The target was an XRE family transcriptional regulator from Bacteroidales, possibly a single domain of the full protein. Its site was a mostly helical surface where hydrophobic side chains lay among polar and charged ones.

Target sequence: MKTEDKPNPLNRIKAVLAEKQISAKQLASAIGRNETSVSRWCNNRIQPSVTQLQEIALFLDVDMRELLCSTKNIDV

The starting binder, a 121-residue nanobody: EVQLVESGGGLVQAGGFLRLSCELRGSSRSLPLMAWFRQAPGKEREFVAGMGARTRYAEFVKGRFTISRDNAKSTVYLQMSSLKPEDTAIYFCARSTYRRKWDSAESYDYWGRGTQVTVSS

Co-folded model of the target and the binder:
């Protein structure tokens, strides 16, 4: 039983940052956001706008689709 | 509105150095992918250096130029050393809002007016 549920993930920003070895601080600084906002994105507590996803993808050199979780073929 | 303002160009002797600055002015502080291009008379603009999470340089740079940023000042720099007469050009700062090819001018939609760099022998 989960006593403290996490939000259902919609973005993979944290995973992609780890793959690229880029800190949340570096991302926040590059796109003009504070680290708290980026932390909330990484924990899926809030979601960036589509425009913000584009900026993140540009900075990280990835396709913006890689920043989103799949909504197909979800198995429990 | 977003504006890019370059400075730091000038006349320098071969072997010298210059530091170019590019300040982002306006409503946005976001610098997700920035680049420097240059254009010599009669030639197309060519990529010099770019910076997102990682830096990239054109082959002709060969370690002579360094791109860097100061996000607190919304500014990107190009430190140029070991300058050669063939580096003479107008240097432009650019910002991308989407990416197809990081070394292609068509991937950048905001441009400064440029700053002249002239290297004499």
């Amino acid at each position: 039983m989960k006593t403290e549920d996490k939000p259902n993930p919609l973005n993979r920003i944290k995973a992609v940052l780890a793959e690229k070895q880029i800190s949340a601080k570096q991302l926040a600084s590059a796109i003009g956001r504070n680290e708290t906002s980026v932390s909330r994105w990484c924990n899926n507590r809030i979601q960036p706008s589509v425009t913000q996803l584009q900026e993140i993808a540009l900075f990280l050199d990835v396709d913006m689709r890689e920043l989103l979780c799949s909504t197909k073929n979800i198995d429990v | 509105e977003v504006q890019l303002v370059e400075s730091g160009g000038g006349l320098v002797q071969a072997g010298g150095f210059l530091r170019l600055s590019c300040e982002l002015r306006g409503s946005s502080r976001s610098l997700p992918l920035m680049a420097w291009f240059r254009q010599a008379p009669g030639k197309e603009r060519e990529f010099v250096a770019g910076m997102g999470a990682r830096t990239r340089y054109a082959e002709f740079v060969k370690g002579r130029f360094t791109i860097s940023r100061d996000n607190a000042k919304s500014t990107v720099y190009l430190q140029m050393s070991s300058l050669k007469p063939e580096d003479t050009a107008i240097y432009f700062c650019a910002r991308s809002t989407y990416r197809r090819k990081w070394d292609s001018a068509e991937s950048y939609d905001y441009w400064g007016r440029g700053t002249q760099v002239t290297v004499s022998s």

All structures and binding outcomes here came from computational prediction, and none was measured. Numbering runs sequentially along each chain, without an antibody scheme.

Each variant was built on the parent sequence, meaning the best design so far. The first carried G52R/R54K/Y98T. In the binder's CDR2 loop, Gly52 had grazed target Phe59 and Arg54 had sat near the like-charged target Lys20, while Tyr98 in CDR3 had rested against target Gln54. Predicted binding was essentially unchanged, so the parent stayed. Arg52 met the target's Phe59, hydrogen-bonded to its Leu58 backbone and formed a salt bridge with its Asp61. Lys54 found no steady partner, and Thr98 still touched target Gln54. Binder Arg56 lost its own bridge to Asp61, so gains and losses may have cancelled.

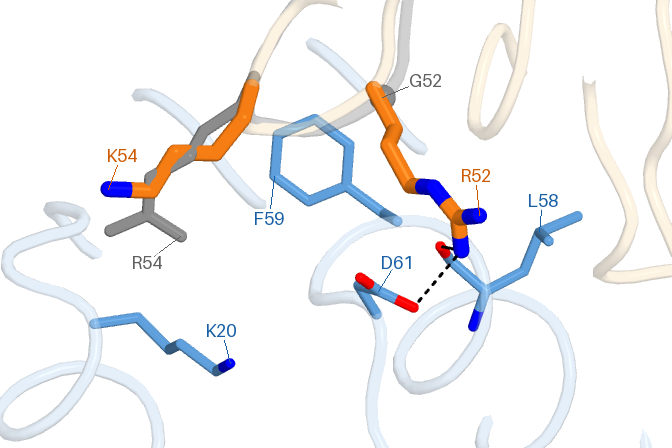
G52R/R54K, with old side chains in gray, new ones in orange, and target Lys20, Leu58, Phe59 and Asp61 in blue. Only one of the repeated predictions is pictured each time, with dashes for its possible hydrogen bonds; the discussion ignores those that don't recur across predictions.

P32R/S96N replaced Pro32 in CDR1, which had nestled against target Glu55 and Leu58, and Ser96 in CDR3, which had brushed that same leucine. The change was predicted to hurt binding severely and was dropped. No reliable binding arrangement emerged, leaving no new contacts to inspect.

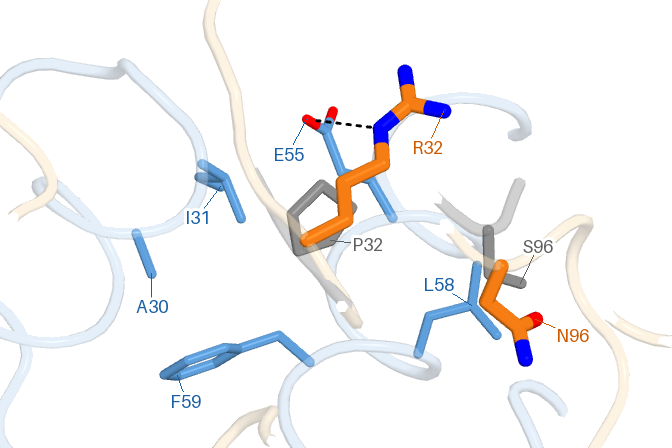
P32R/S96N beside target Glu55, Leu58 and Phe59.

P32L altered only the proline facing target Glu55 and Leu58. The computed outcome for target engagement was a loss, and the proline stayed. The binder could not be placed with confidence. Since leucine is also nonpolar, proline's compact shape or its restraint of the backbone probably mattered.

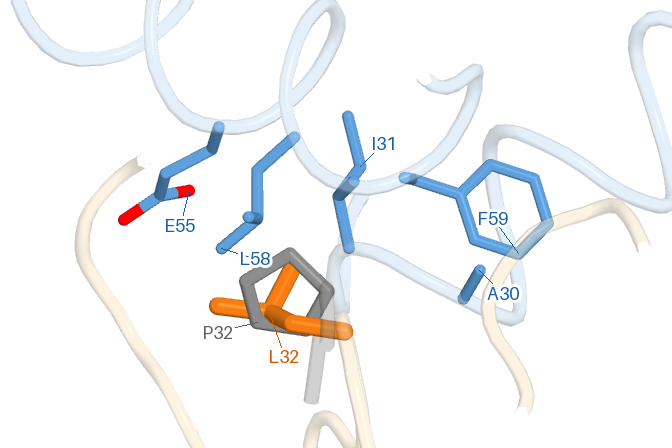
P32L beside target Ile31, Glu55 and Leu58.

R29K/P32M/S96N changed Pro32 and Ser96 again, along with CDR1's Arg29, which had skimmed target Ala30 and Gly32. Carrying these replacements, the modelled complex appeared far less stable than the parent's, and they were discarded. Its geometry was uncertain, though losing the proline was a plausible contributor.

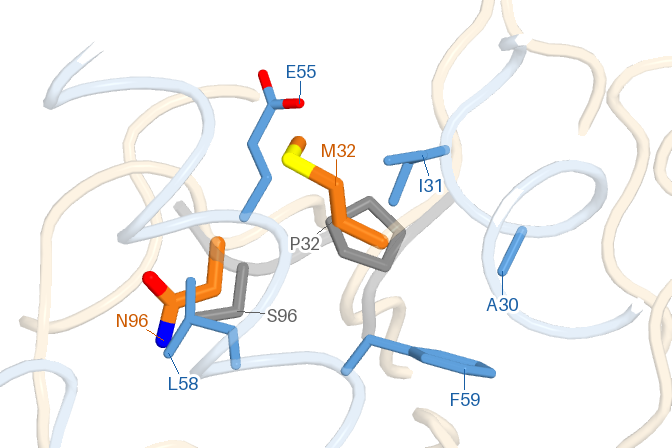
P32M/S96N near target Ala30, Glu55 and Leu58.

In S30T/A53P, the original binder Ser30 had touched target Ile31 and hydrogen-bonded to target Glu55. Ala53 in CDR2 had fitted against target Ile22, Phe59 and Leu60, sharing a backbone hydrogen bond with Phe59. Predicted binding was greatly weakened, and the parent was retained. No dependable model resulted. Proline lacks a backbone NH and restricts loop shape, either of which could have spoiled that backbone pairing.

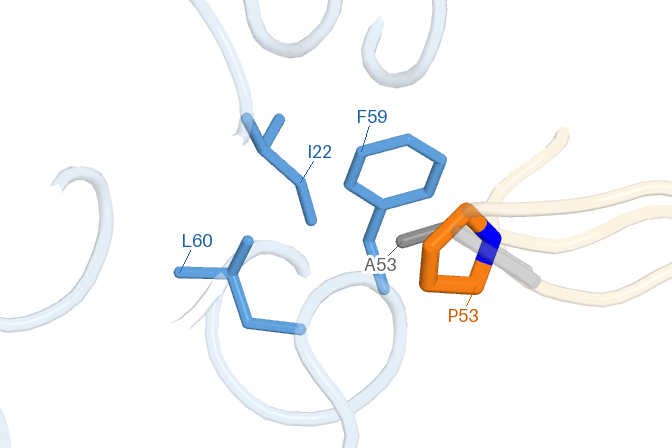
A53P with target Ile22, Phe59 and Leu60.

L31M/T55A/R99G spanned all three binder loops. Leu31 had shared a backbone hydrogen bond with target Ala30, Thr55 had lacked a steady contact, and Arg99 had just reached target Leu58. The change was predicted to help binding greatly, and this variant became the parent sequence. Met31 kept the backbone bond, Ala55 remained unengaged and Gly99 still grazed the leucine. These contacts did not explain the gain, and no single replacement could be credited.

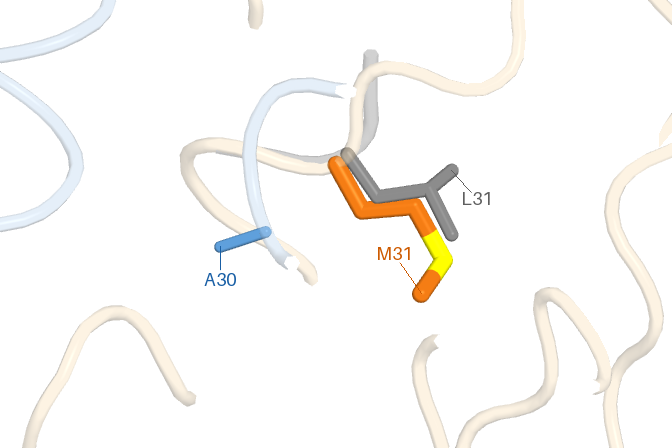
L31M beside target Ala30.

G52A/A53P/R56E fell within CDR2, where Gly52 had brushed target Phe59, Ala53 had paired with its backbone, and Arg56 had formed a salt bridge with target Asp61. The expected outcome for engagement was a large loss, so none was kept. The binder's position was unresolved. Proline may have disrupted the pairing, and glutamate may have repelled the target's aspartate.

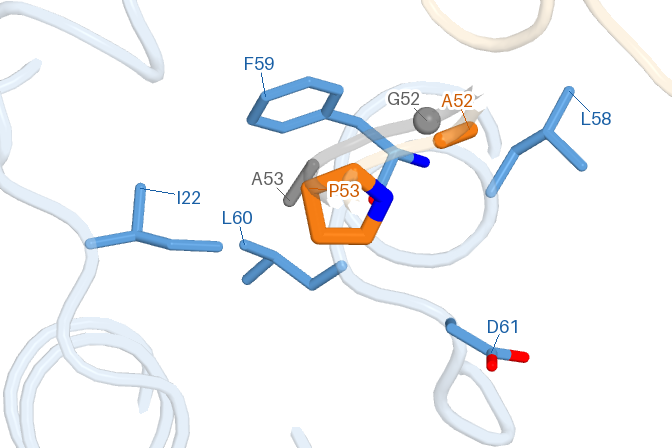
G52A/A53P near target Ile22, Phe59 and Asp61.

P32Q/R54H/Y98K replaced the proline beside target Glu55 and Leu58, the arginine now hydrogen-bonded to the backbone of target Lys20, and the tyrosine against target Gln54. The predicted complex looked much less stable, and the parent stood. Without a trustworthy structure the effects could not be separated, although binder Pro32 was again a suspect.

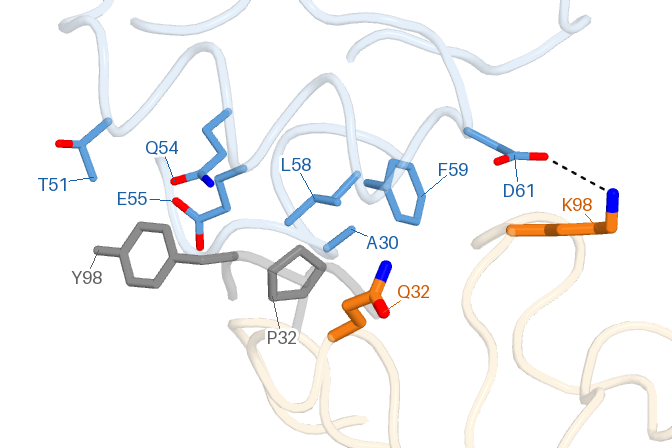
P32Q/Y98K near target Gln54, Glu55 and Leu58.

S30G/A53P/R56E changed binder residues that had contacted, respectively, the target's Ile31, its Ile22 and Phe59, and its Asp61. Binding was computed to be far weaker than the parent's, and the variant was set aside. It had no convincing placement, possibly because it disturbed both the backbone pairing and the salt bridge of CDR2.

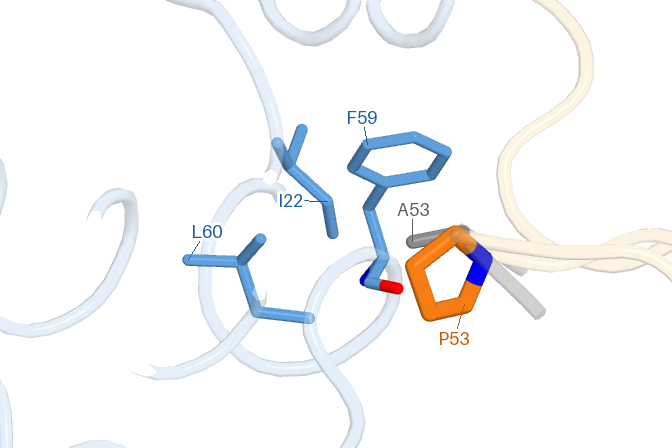
A53P beside target Ile22, Phe59 and Leu60.

G52A, this time alone, added a methyl group where the binder's glycine had only grazed target Phe59. The replacement was predicted to help binding and entered the parent sequence. Ala52 sat against the phenylalanine, and binder Thr97 gained a backbone hydrogen bond to target Gln54. The methyl probably filled a small gap, a benefit that the earlier triple replacement had not revealed.

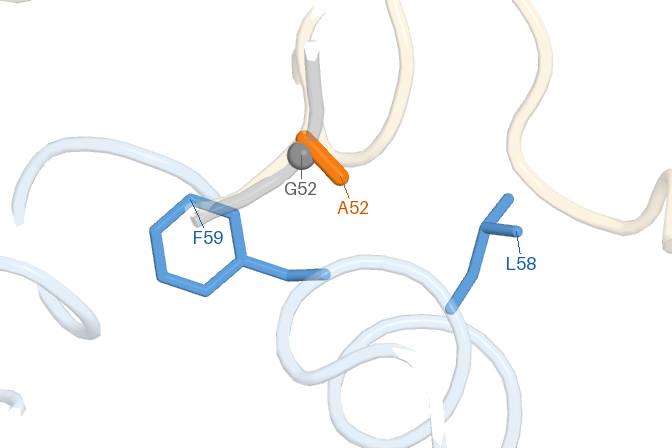
G52A with target Leu58 and Phe59.

K101R exchanged a CDR3 lysine that had made no lasting target contact. The modelled outcome for engagement was no real change, and the lysine stayed. Arginine found no partner either, consistent with a charge-preserving swap outside the interface.

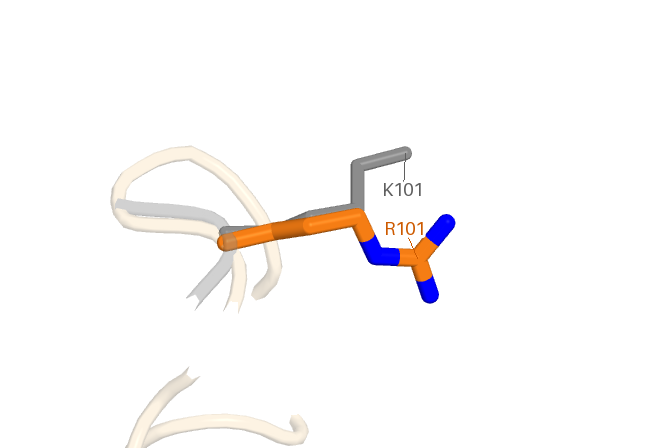
K101R, with no target residue near enough to be drawn.

M31Q replaced the CDR1 methionine whose backbone had bonded to target Ala30. With glutamine, the complex was predicted to be far less stable, so methionine was retained. No reliable contacts could be read. Glutamine offers the same backbone groups as leucine and methionine, which suggested that a nonpolar side chain mattered here, perhaps to support the loop.

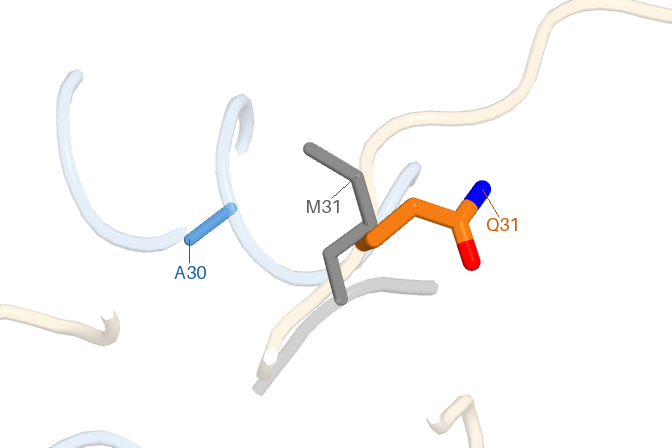
M31Q beside target Ala30.

In P32D/R56K/Y98W, the binder's proline had lain against target Glu55, Leu58 and Phe59, its arginine had bridged to target Asp61, and its tyrosine had touched target Gln54. Predicted binding fell sharply, and the parent was kept. The arrangement was uncertain, but an aspartate would probably have been ill suited beside a glutamate and two hydrophobic side chains.

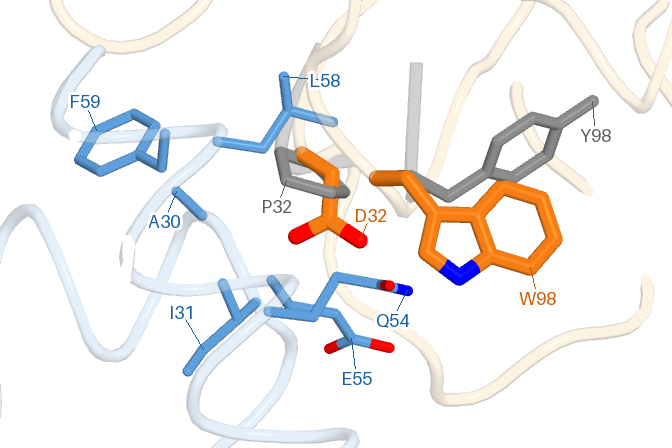
P32D/Y98W overlaid on the parent's pose, near target Gln54, Glu55, Leu58 and Phe59.

S96A/Y98G trimmed two CDR3 residues: Ser96, which had brushed target Leu58, and Tyr98, which had leaned on target Gln54. The change was computed to help binding, and both replacements were carried forward. Ala96 still brushed the leucine, Gly98 only skimmed both target residues, and binder Thr97 lost its backbone bond to target Gln54. The contacts therefore offered no explanation, though smaller residues may have let the loop settle more comfortably.

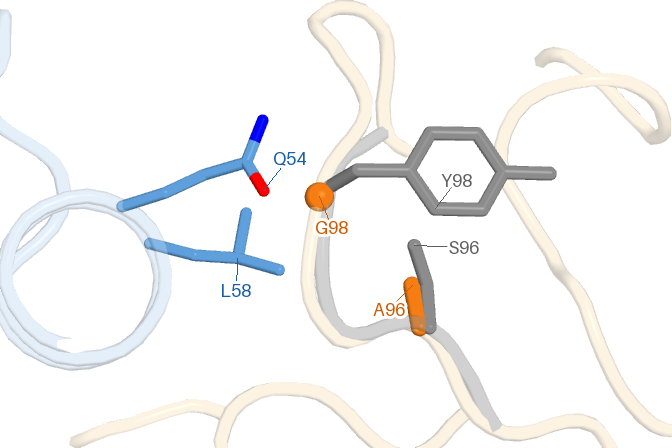
S96A/Y98G with target Gln54 and Leu58.

P32E/A53V/G99D replaced the proline against target Glu55, Leu58 and Phe59, the alanine against target Ile22 and Phe59, and the glycine grazing target Gln54 and Leu58. The predicted result for engagement was a heavy loss, leaving the parent in place. No clear binding geometry was found. Added negative charge near target Glu55 and crowding by the branched valine were both possible causes.

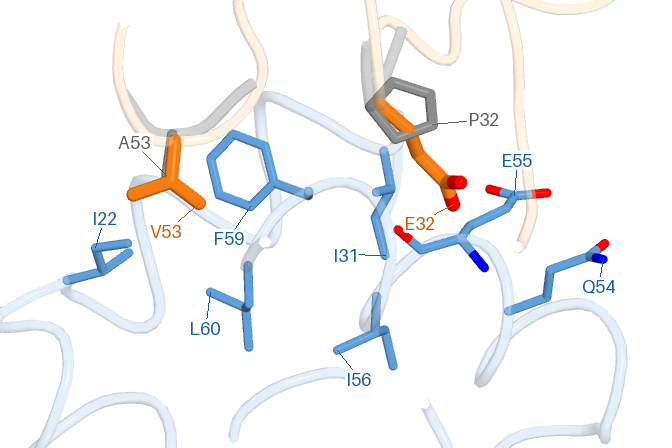
P32E/A53V overlaid on the parent's pose, near target Ile22, Glu55 and Phe59.

R56Y changed only the CDR2 arginine that had formed the salt bridge with target Asp61. Carrying tyrosine, the modelled complex appeared much less stable, and arginine stayed. Tyr56 hydrogen-bonded to the aspartate, but binder Arg54 lost its bond to the backbone of target Lys20. The binder's framework residues Arg69 and Asn71 also lost their packing against target Phe59 and Ala30, respectively. A neutral hydrogen bond apparently could not stand in for the charge pair.

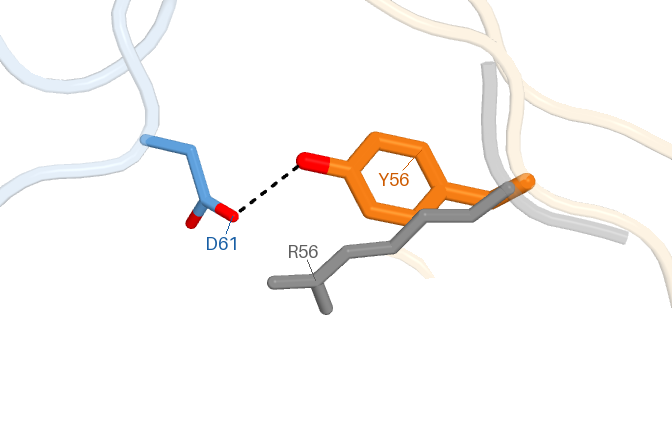
R56Y beside target Asp61.

L33V shortened the CDR1 leucine that had pressed against target Leu58. Predicted binding was far weaker than the parent's, and the replacement was rejected. Val33 still reached that leucine, but binder Pro32 no longer did. The shorter, beta-branched side chain may have shifted its neighbor, a reminder to look beyond the replaced residue.

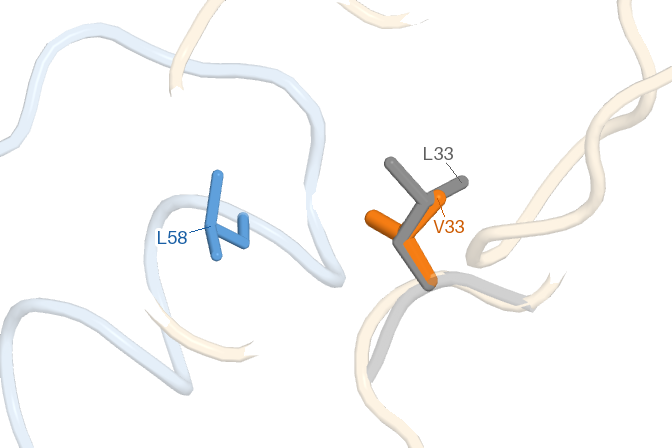
L33V beside target Leu58.

The best design overall thus carried L31M/G52A/T55A/S96A/Y98G/R99G. It was predicted to bind far better than the starting nanobody, through a confidently modelled interface.

Final sequence: EVQLVESGGGLVQAGGFLRLSCELRGSSRSMPLMAWFRQAPGKEREFVAGMAARARYAEFVKGRFTISRDNAKSTVYLQMSSLKPEDTAIYFCARATGGRKWDSAESYDYWGRGTQVTVSS

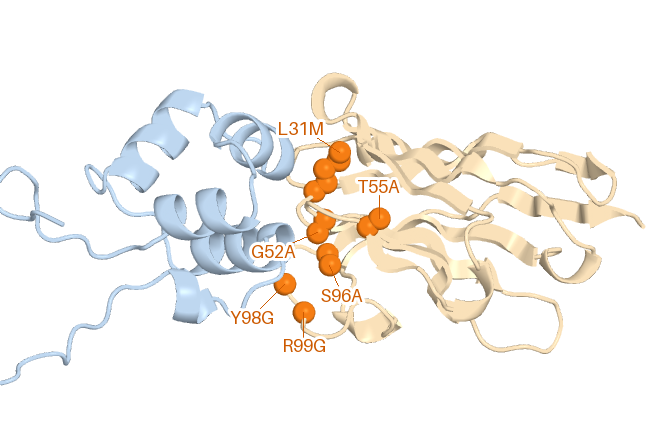
The final complex, with the target in pale blue, the binder in pale orange, and side chains that differ from the start as orange spheres.

Against this target, the predictions favored a close nonpolar fit around its Leu58 and Phe59, supplied by binder Pro32, Leu33, Ala52 and Ala53. Backbone hydrogen bonds joined binder Ala53 to target Phe59 and binder residue 31 to target Ala30, with methionine or leucine preferred to glutamine at 31. The positive charge of binder Arg56 was favored opposite target Asp61. Binder Ser30, Arg54 and Asn71 added hydrogen bonds to target Glu55, Lys20 and Ser29, respectively, although their individual importance was not isolated.

In CDR3, the predictions favored small residues at 96, 98 and 99, on evidence from combined replacements only. They argued against replacing binder Pro32, shortening Leu33 to valine or removing the charge at 56. Less directly, since other replacements always came along, they also argued against proline or valine at binder position 53.